The target is the DUF2188 domain-containing protein from Actinomycetes.

Target sequence: MPGRPDPAGTSEGPAGGAAADAPWTWRYETADGHVTGHSETFDSQSDAETWLGTEFEDLLEHGVDKVTLLEGERVAYGMSLHES

Starting binder, a minibinder of 70 residues and the first parent: SMSRAKRRLYIYYQIVKNMVEQGDDDEEAEEALRRMEEILNSEEDGSEEAERRYEEGWRYADEVLRRRAQ

The two are predicted to dock like this:
Amino acid sequence: MPGRPDPAGTSEGPAGGAAADAPWTWRYETADGHVTGHSETFDSQSDAETWLGTEFEDLLEHGVDKVTLLEGERVAYGMSLHES
Amino acid sequence: SMSRAKRRLYIYYQIVKNMVEQGDDDEEAEEALRRMEEILNSEEDGSEEAERRYEEGWRYADEVLRRRAQ
Repeated sequence: MPGRPDPAGTSEGPAGGAAADAPWTWRYETADGHVTGHSETFDSQSDAETWLGTEFEDLLEHGVDKVTLLEGERVAYGMSLHES
Repeated sequence: SMSRAKRRLYIYYQIVKNMVEQGDDDEEAEEALRRMEEILNSEEDGSEEAERRYEEGWRYADEVLRRRAQ
């Protein structure tokens, strides 16, 4: 029988209900969908996007064909590093 | 193959396009998108003037992204 998630008896954290500060990362992928790595984390979506603007050439040199922007585990969007 | 400046413009174009499609009502992002689309649609390649336009396009978009990060 799959168990229901039971409520945790104690919540942790100094600020209950505070805005989630989920880290932003890029997941690196080949054209055939193989995941090859991840970027460092970023504090905001804009920081991650600015970083990509300076780093995409290095990613291409290392065999990365596509990147997927993640907020924690949630997929925000993806893009190809190739012109089509 | 694309020049370095044109590829960078293309990357910024994709970033800003996704930003606008997510419903961010940022007039500067929409302006950046318009500028980059005009440049990409012009089909001018291989000249120093074309390279300058690519750089101007992505630099404007970069300024928009950096302001949003602050």

The structures were modelled, and the binding outcomes are likewise computed predictions with no laboratory affinity measurement behind them.

## Design 1: R7->N/L65->K

Once the R7->N/L65->K variant was considered, binding of the binder to the target was expected to decrease relative to the parent. In the parent, binder R7 on helix 1 lay against target F56 and L60, and its side chain hydrogen-bonded to the backbone of target L81. N7 kept only F56. On helix 3, L65 had grazed target S46, E49 and T50, while K65 hydrogen-bonded to T50. The shorter N7 probably could not replace the reach of arginine, and the new bond at K65 did not make up the difference. The parent was kept.

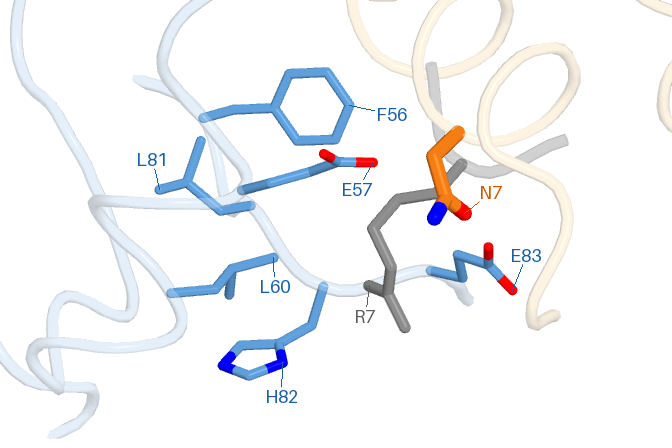
R7->N in close-up, with the old side chain gray, the new one orange and target residues F56, E57, L60, L81, H82 and E83 blue. These views use one predicted model apiece and draw its polar contacts as dashes; the text goes by what most predictions agree on, which may be fewer bonds.

## Design 2: R8->D/Y10->L

If R8->D/Y10->L was made, the binder was predicted to bind the target far worse. Binder R8, on helix 1, had formed a salt bridge with target E57 and rested on F56. D8 still met F56 but placed a negative charge near E57. Y10 had covered target H82 and E83, whereas L10 kept only a marginal touch on E83. Repulsion between like charges at position 8 is a likely contributor, though the loss of the tyrosine came with it. The parent was unchanged.

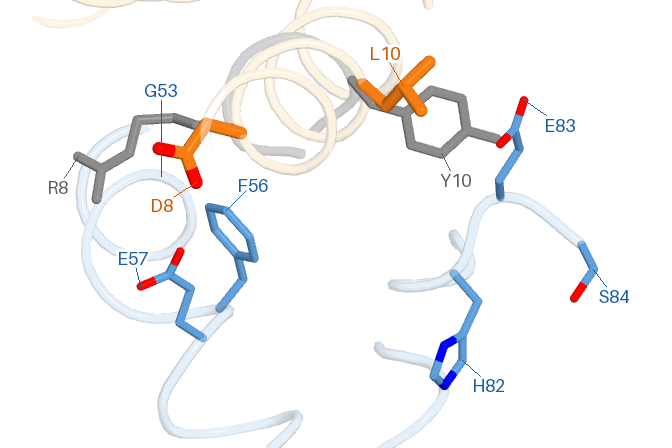
R8->D/Y10->L beside target residues G53, F56, E57, H82, E83 and S84.

## Design 3: R8->M/I11->M

Seemingly, the R8->M/I11->M variant's predicted affinity for the target, compared with that of the parent, was much lower. M8 still touched target F56 but had no charge to pair with E57. One helical turn along, binder I11 had sat against target L52, F56 and L81; M11 kept F56 and L81 and exchanged L52 for M79. Since position 11 kept a full set of contacts, the lost salt bridge may be the larger cost, but the two swaps were not separated. The parent stood.

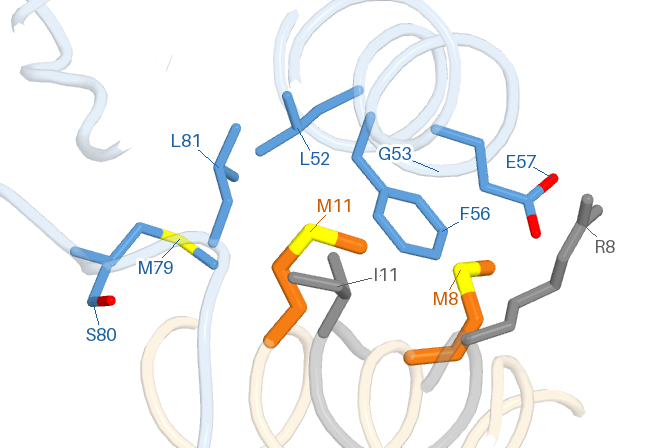
R8->M/I11->M beside target residues L52, G53, F56, E57, M79, S80 and L81.

## Design 4: Y12->F/Q14->F

Under Y12->F/Q14->F, binding to the target was predicted to be worse. Both residues are on helix 1 of the binder. Y12 had lain against target G53, and F12 did the same. Q14 had touched target M79 while its side chain hydrogen-bonded to the backbone of S80; F14 kept M79 and lost the bond. Phenylalanine has no polar group to offer S80, which probably counted against it. The parent was retained.

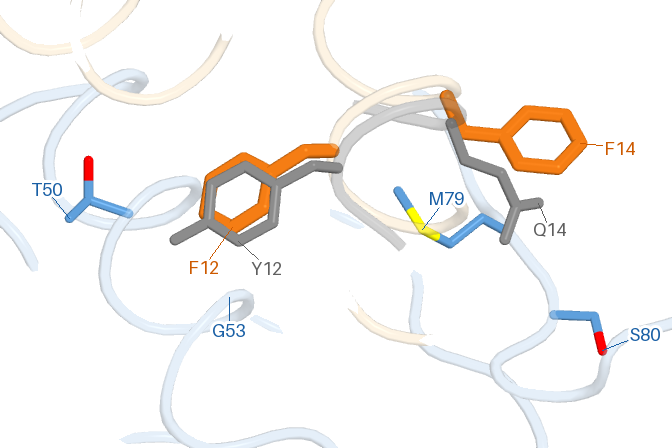
Y12->F/Q14->F beside target residues T50, G53, M79 and S80.

## Design 5: Y12->V/Q22->N

The Y12->V/Q22->N variant was predicted to show much weaker binding than the parent. V12 lost the contact that binder Y12 had made with target G53. Further down helix 1, Q22 had only brushed target Q45, A76 and Y77, and N22 did not reach the target reliably. Binder I11 picked up target M79 without rescuing the prediction. Valine is probably too small to fill the place of the tyrosine ring. The parent remained as before.

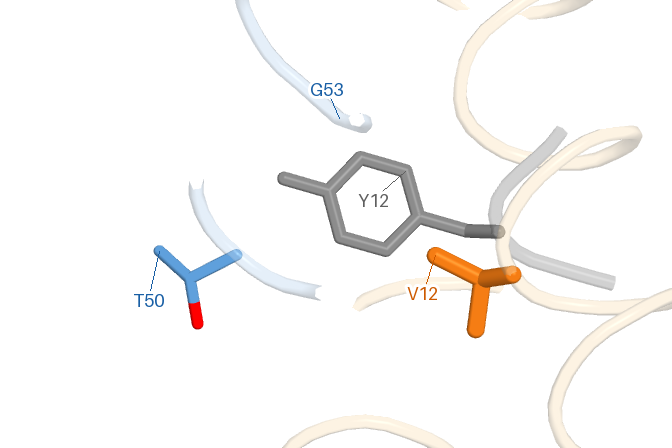
Y12->V beside target residues T50 and G53.

## Design 6: I11->K/Q14->Y

Once the I11->K/Q14->Y variant was considered, binding to the target was expected to decrease sharply relative to the parent. Binder I11 had been set among target L52, F56 and L81, and Q14 had held M79 and the backbone of S80. With both swaps in place, the complex could not be modelled with any certainty, so no new contacts can be described. A charged lysine is presumably a poor match for the greasy surroundings of position 11. The parent was not replaced.

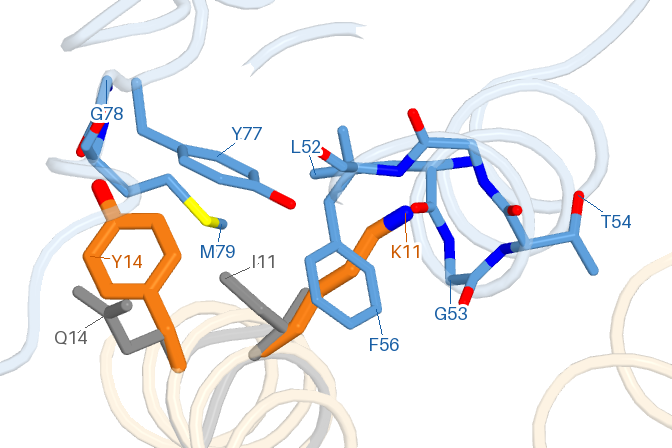
I11->K/Q14->Y laid onto the earlier design's pose, beside target residues L52, G53, T54, E55, F56, Y77, G78 and M79.

## Design 7: R4->N/Q14->F

If R4->N/Q14->F was made, the binder was predicted to bind the target far worse. Binder R4, near the start of helix 1, had formed a salt bridge with target E57, and N4 scarcely met that residue. F14 again kept target M79 and lost the hydrogen bond to the S80 backbone. Asparagine is short and uncharged, so the lost attraction to E57 probably added to the lost polar contact at position 14. The parent was carried on unaltered.

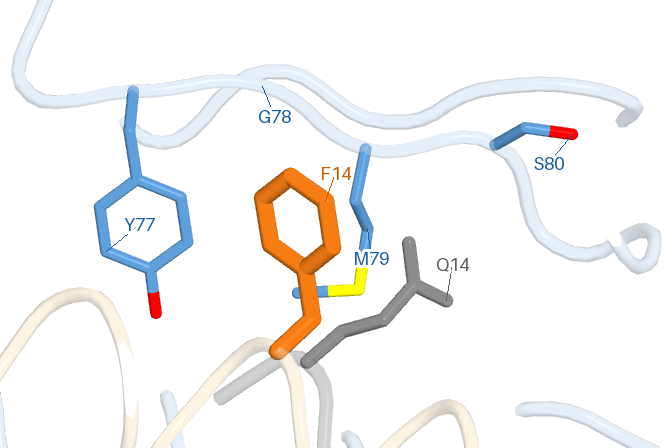
Q14->F beside target residues Y77, G78, M79 and S80.

## Design 8: Q14->M/N18->L

Seemingly, the Q14->M/N18->L variant's predicted affinity for the target, compared with that of the parent, was much lower. M14 stayed on target M79 but, like F14, gave up the hydrogen bond to the backbone of S80. Binder N18, on the same helix, had rested on target Y77, and L18 still did. The missing polar bond is a plausible part of the loss; the contacts at position 18 show no cause. The parent held its place.

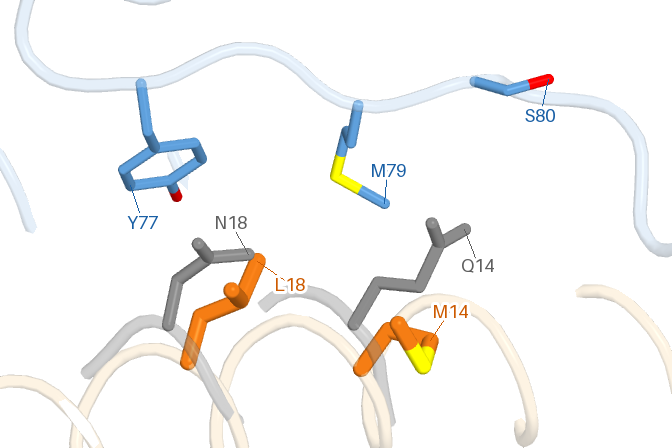
Q14->M/N18->L beside target residues Y77, M79 and S80.

## Design 9: R4->H/Q14->N

Under R4->H/Q14->N, binding to the target was predicted to be worse. H4 stayed against target E57 and hydrogen-bonded to it, but the salt bridge made by binder R4 was gone. N14 kept target M79 without the bond to the S80 backbone, and binder I11 gained M79. Asparagine is polar like glutamine but shorter, so reach may matter at position 14 as well as polarity. The parent stayed the same.

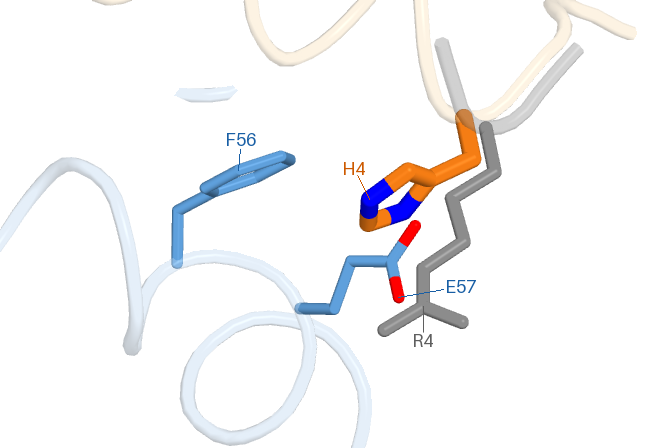
R4->H beside target residues F56 and E57.

## Design 10: Y10->Q/R66->S

The Y10->Q/R66->S variant was predicted to show weaker binding than the parent. Q10 had no lasting contact where binder Y10 had covered target H82 and E83. On helix 3, R66 had lain over target T50, and S66 no longer reached it. Binder R7 gained E83, while Q14 lost its bond to the S80 backbone. Two large side chains were replaced by smaller ones, and the lost surface probably explains the drop, in shares that cannot be divided. The parent was left as it was.

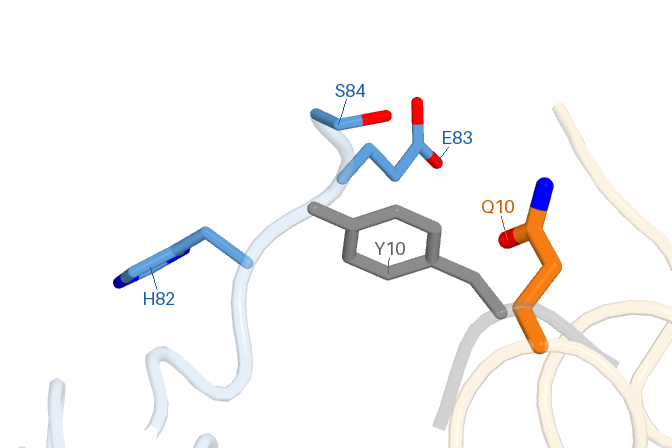
Y10->Q beside target residues H82, E83 and S84.

## Design 11: R4->K/L65->E

Once the R4->K/L65->E variant was considered, binding to the target was expected to decrease relative to the parent. K4 preserved both the contact and the salt bridge with target E57. E65, on helix 3, hydrogen-bonded to target S46 but came close to E49, which is also negative, while binder R68 formed a new salt bridge with E49. The like charges at E65 and E49 are the likelier problem, though R4->K is not cleared. The parent did not change.

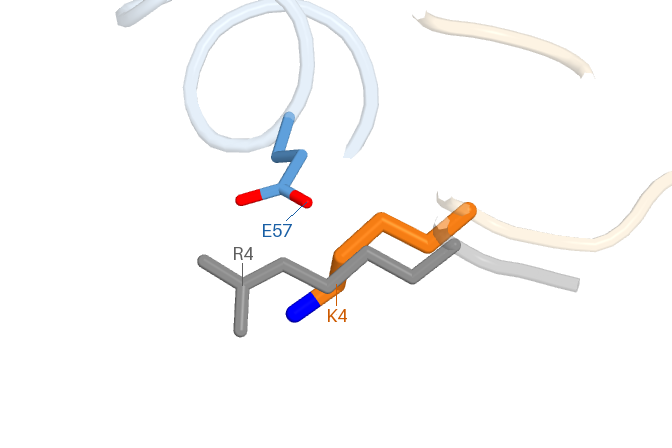
R4->K beside target residue E57.

## Design 12: I15->Q/A69->V

If I15->Q/A69->V was made, the binder was predicted to bind the target better. Binder I15, on helix 1, had touched target E49; Q15 touched E49 and M79, and its side chain hydrogen-bonded to the backbone of E49. On helix 3, V69 lost the contact A69 had made with target S46. Nearby, binder R68 gained a hydrogen bond to Q45 and a salt bridge with E49. These added polar contacts may account for the gain, but the swaps were not tested apart. Both were carried forward, making this design the parent.

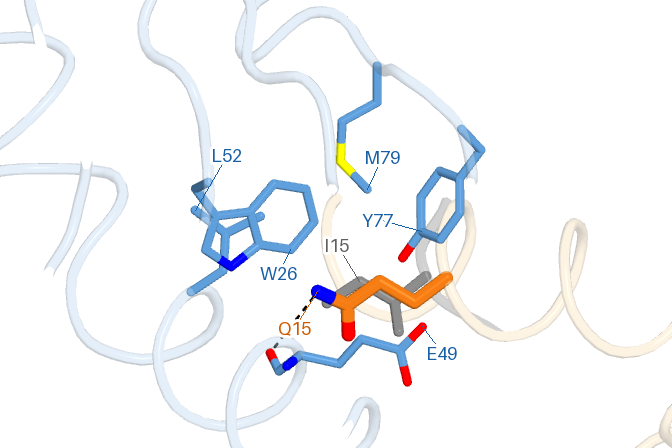
I15->Q beside target residues W26, E49, L52, Y77 and M79.

## Design 13: Y10->F/I11->Q

Seemingly, the Y10->F/I11->Q variant's predicted affinity for the target, compared with that of the new parent, was much lower. In that parent, binder Y10 lay on target E83, and I11 on L52 and F56. The variant's complex could not be placed reliably, so its contacts remain unknown. Polar Q11 probably suited the hydrophobic L52 and F56 poorly, as might be expected of K11 too. The parent, with Q15 and V69, was kept.

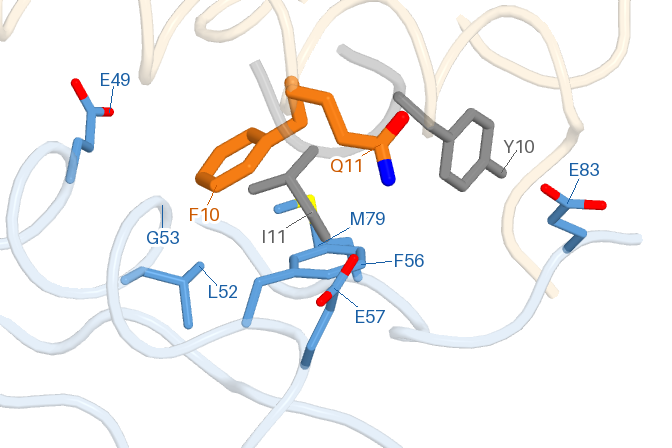
Y10->F/I11->Q beside target residues E49, L52, G53, F56, E57, M79 and E83.

## Design 14: R7->G/L65->Q

Under R7->G/L65->Q, binding to the target was predicted to be far worse. Binder R7 had rested on target F56, and L65 on E49. Again the model gave no trustworthy placement for the variant. Glycine has no side chain to cover F56 and tends to loosen a helix, so R7->G is a reasonable suspect, with L65->Q untested alone. The parent stayed in place.

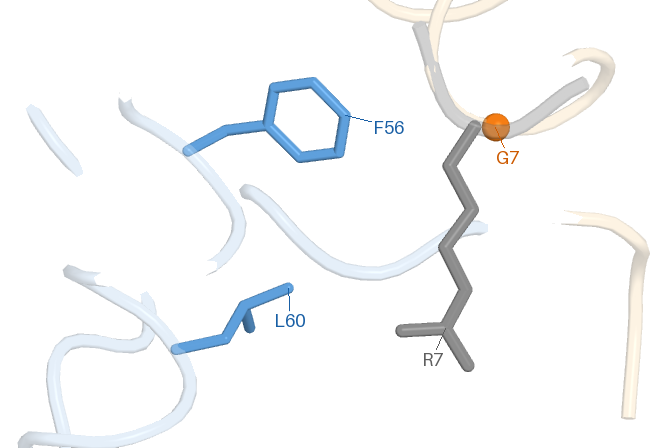
R7->G laid onto the earlier design's pose, beside target residues F56 and L60.

## Design 15: Y12->N/N18->L

The Y12->N/N18->L variant was predicted to show much weaker binding than the parent. N12 lost binder Y12's contact with target G53, while L18 still lay on Y77. Other binder residues also let go: Q14 of the S80 backbone, L65 of E49 and R66 of T50. Small, polar N12 probably could not do the work of an aromatic ring. The parent was not altered.

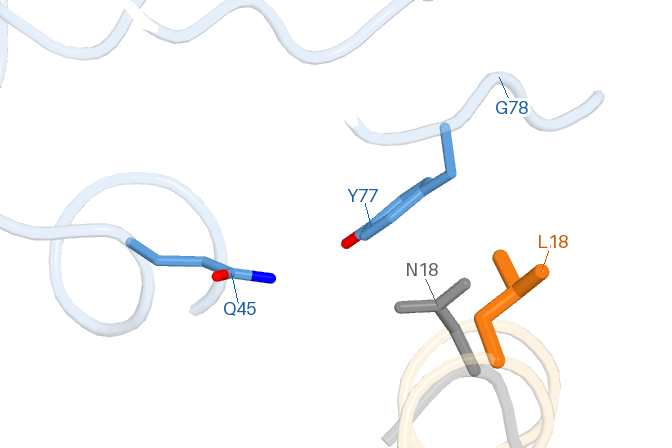
N18->L beside target residues Q45, Y77 and G78.

## Design 16: Y10->F/Q15->I

Once the Y10->F/Q15->I variant was considered, binding to the target was expected to decrease relative to the parent. F10 remained on target E83. I15 touched E49 and L52 but lacked Q15's hydrogen bond to the E49 backbone. Helix 3 lost more: L65 left E49, and R68 lost both its bond to Q45 and its salt bridge with E49. The drop probably reflects these missing polar contacts, whichever swap caused them. The parent still carried Q15.

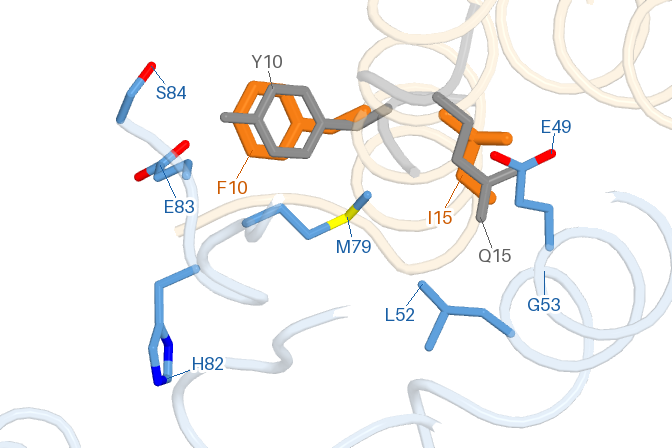
Y10->F/Q15->I beside target residues E49, L52, G53, M79, H82, E83 and S84.

## Design 17: Q15->I/L65->V

If Q15->I/L65->V was made, the binder was predicted to bind the target better. I15 kept target E49 but gave up M79 and the bond to the E49 backbone, and binder R68 lost its bond to Q45. On helix 3, L65 had met E49; V65 instead lay against S46 and T50, with its own backbone hydrogen-bonded to S46. The smaller valine may have allowed a closer fit there, though the pair was tested only together. Both swaps were carried forward alongside V69, giving a new parent.

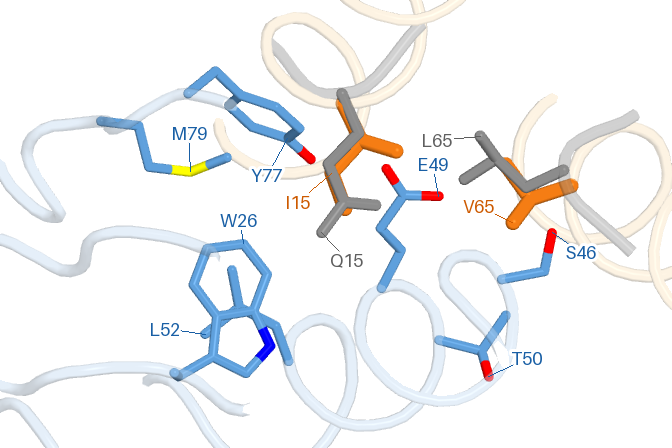
Q15->I/L65->V beside target residues W26, S46, E49, T50, L52, Y77 and M79.

## Design 18: R8->G/Y10->W

Seemingly, the R8->G/Y10->W variant's predicted affinity for the target, compared with that of the parent, was much lower. In this parent, binder R8 lay on target F56 and its side chain hydrogen-bonded to the backbone of G53; G8 hardly met F56. W10 kept E83 and added a bond to the backbone of H82. Because position 10 gained a contact, the missing arginine side chain is the likelier cause. The parent was maintained.

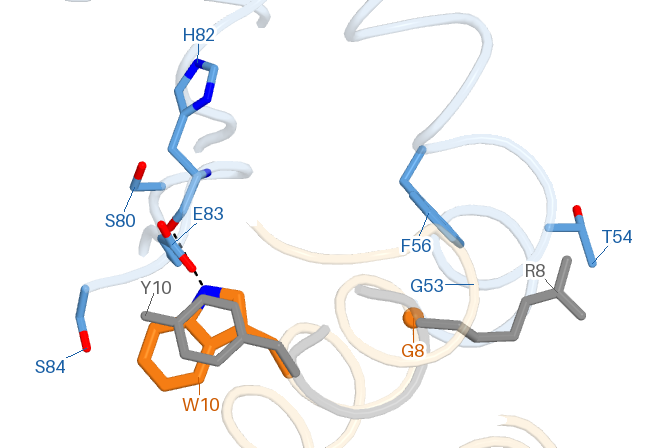
R8->G/Y10->W beside target residues G53, T54, F56, S80, H82, E83 and S84.

## Design 19: R8->G/W58->Y

Under R8->G/W58->Y, binding to the target was predicted to be far worse. G8 again lost the bond to the target G53 backbone and nearly all contact with F56. Binder W58, on helix 3, had no lasting contact with the target, and neither did Y58. The loss therefore probably lies mostly with R8->G, although W58->Y could have disturbed the binder itself. The parent was kept.

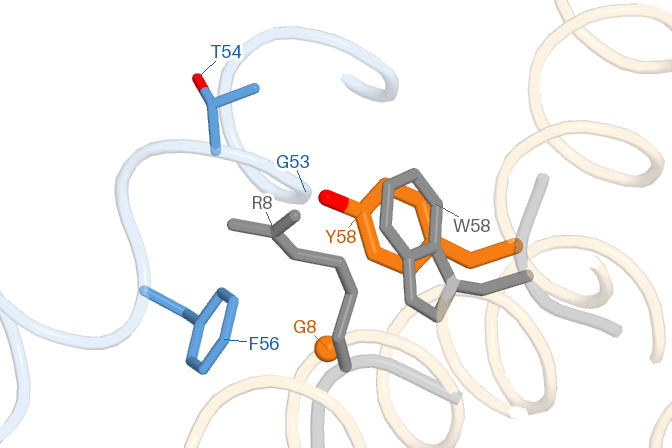
R8->G/W58->Y beside target residues G53, T54 and F56.

## The best design

The best design overall was design 17, predicted to bind far better than the start. It differs from the start by L65->V/A69->V, with position 15 back to isoleucine.

Final binder sequence: SMSRAKRRLYIYYQIVKNMVEQGDDDEEAEEALRRMEEILNSEEDGSEEAERRYEEGWRYADEVVRRRVQ

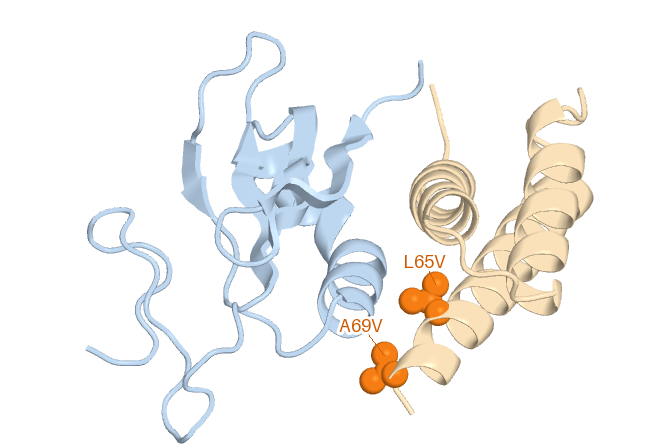
The whole final complex, with the target pale blue, the binder pale orange and the side chains that differ from the start shown as orange spheres.

## What this target wants from a binder

The predictions favor a first helix that carries most of the interface. Its arginines suit the target's F56 and E57 region: R4 pairs with E57, R7 reaches F56, L60 and the L81 backbone, and R8 covers F56 and bonds to the G53 backbone. Every design with a replacement at these positions was predicted to be worse, although R4->K kept its salt bridge and was paired with a doubtful swap.

Position 11 favors a hydrophobic side chain among L52, F56, M79 and L81, with isoleucine preferred to the polar or charged choices. Position 12 favors a tyrosine against G53; phenylalanine kept that contact, so its own cost is unclear. Position 14 favors glutamine, which joins M79 to the S80 backbone. Tyrosine at 10 and asparagine at 18 are also best left alone, though the contacts do not fully say why.

On helix 3, V65 and V69 appeared in the best design, but neither was tested alone, and position 15 accepted either isoleucine or glutamine depending on its partners. The predictions also suggest what to avoid, though the swaps came in pairs: negative charge facing E49 or E57, polar or charged groups at position 11, and small residues where the arginines or Y12 now stand.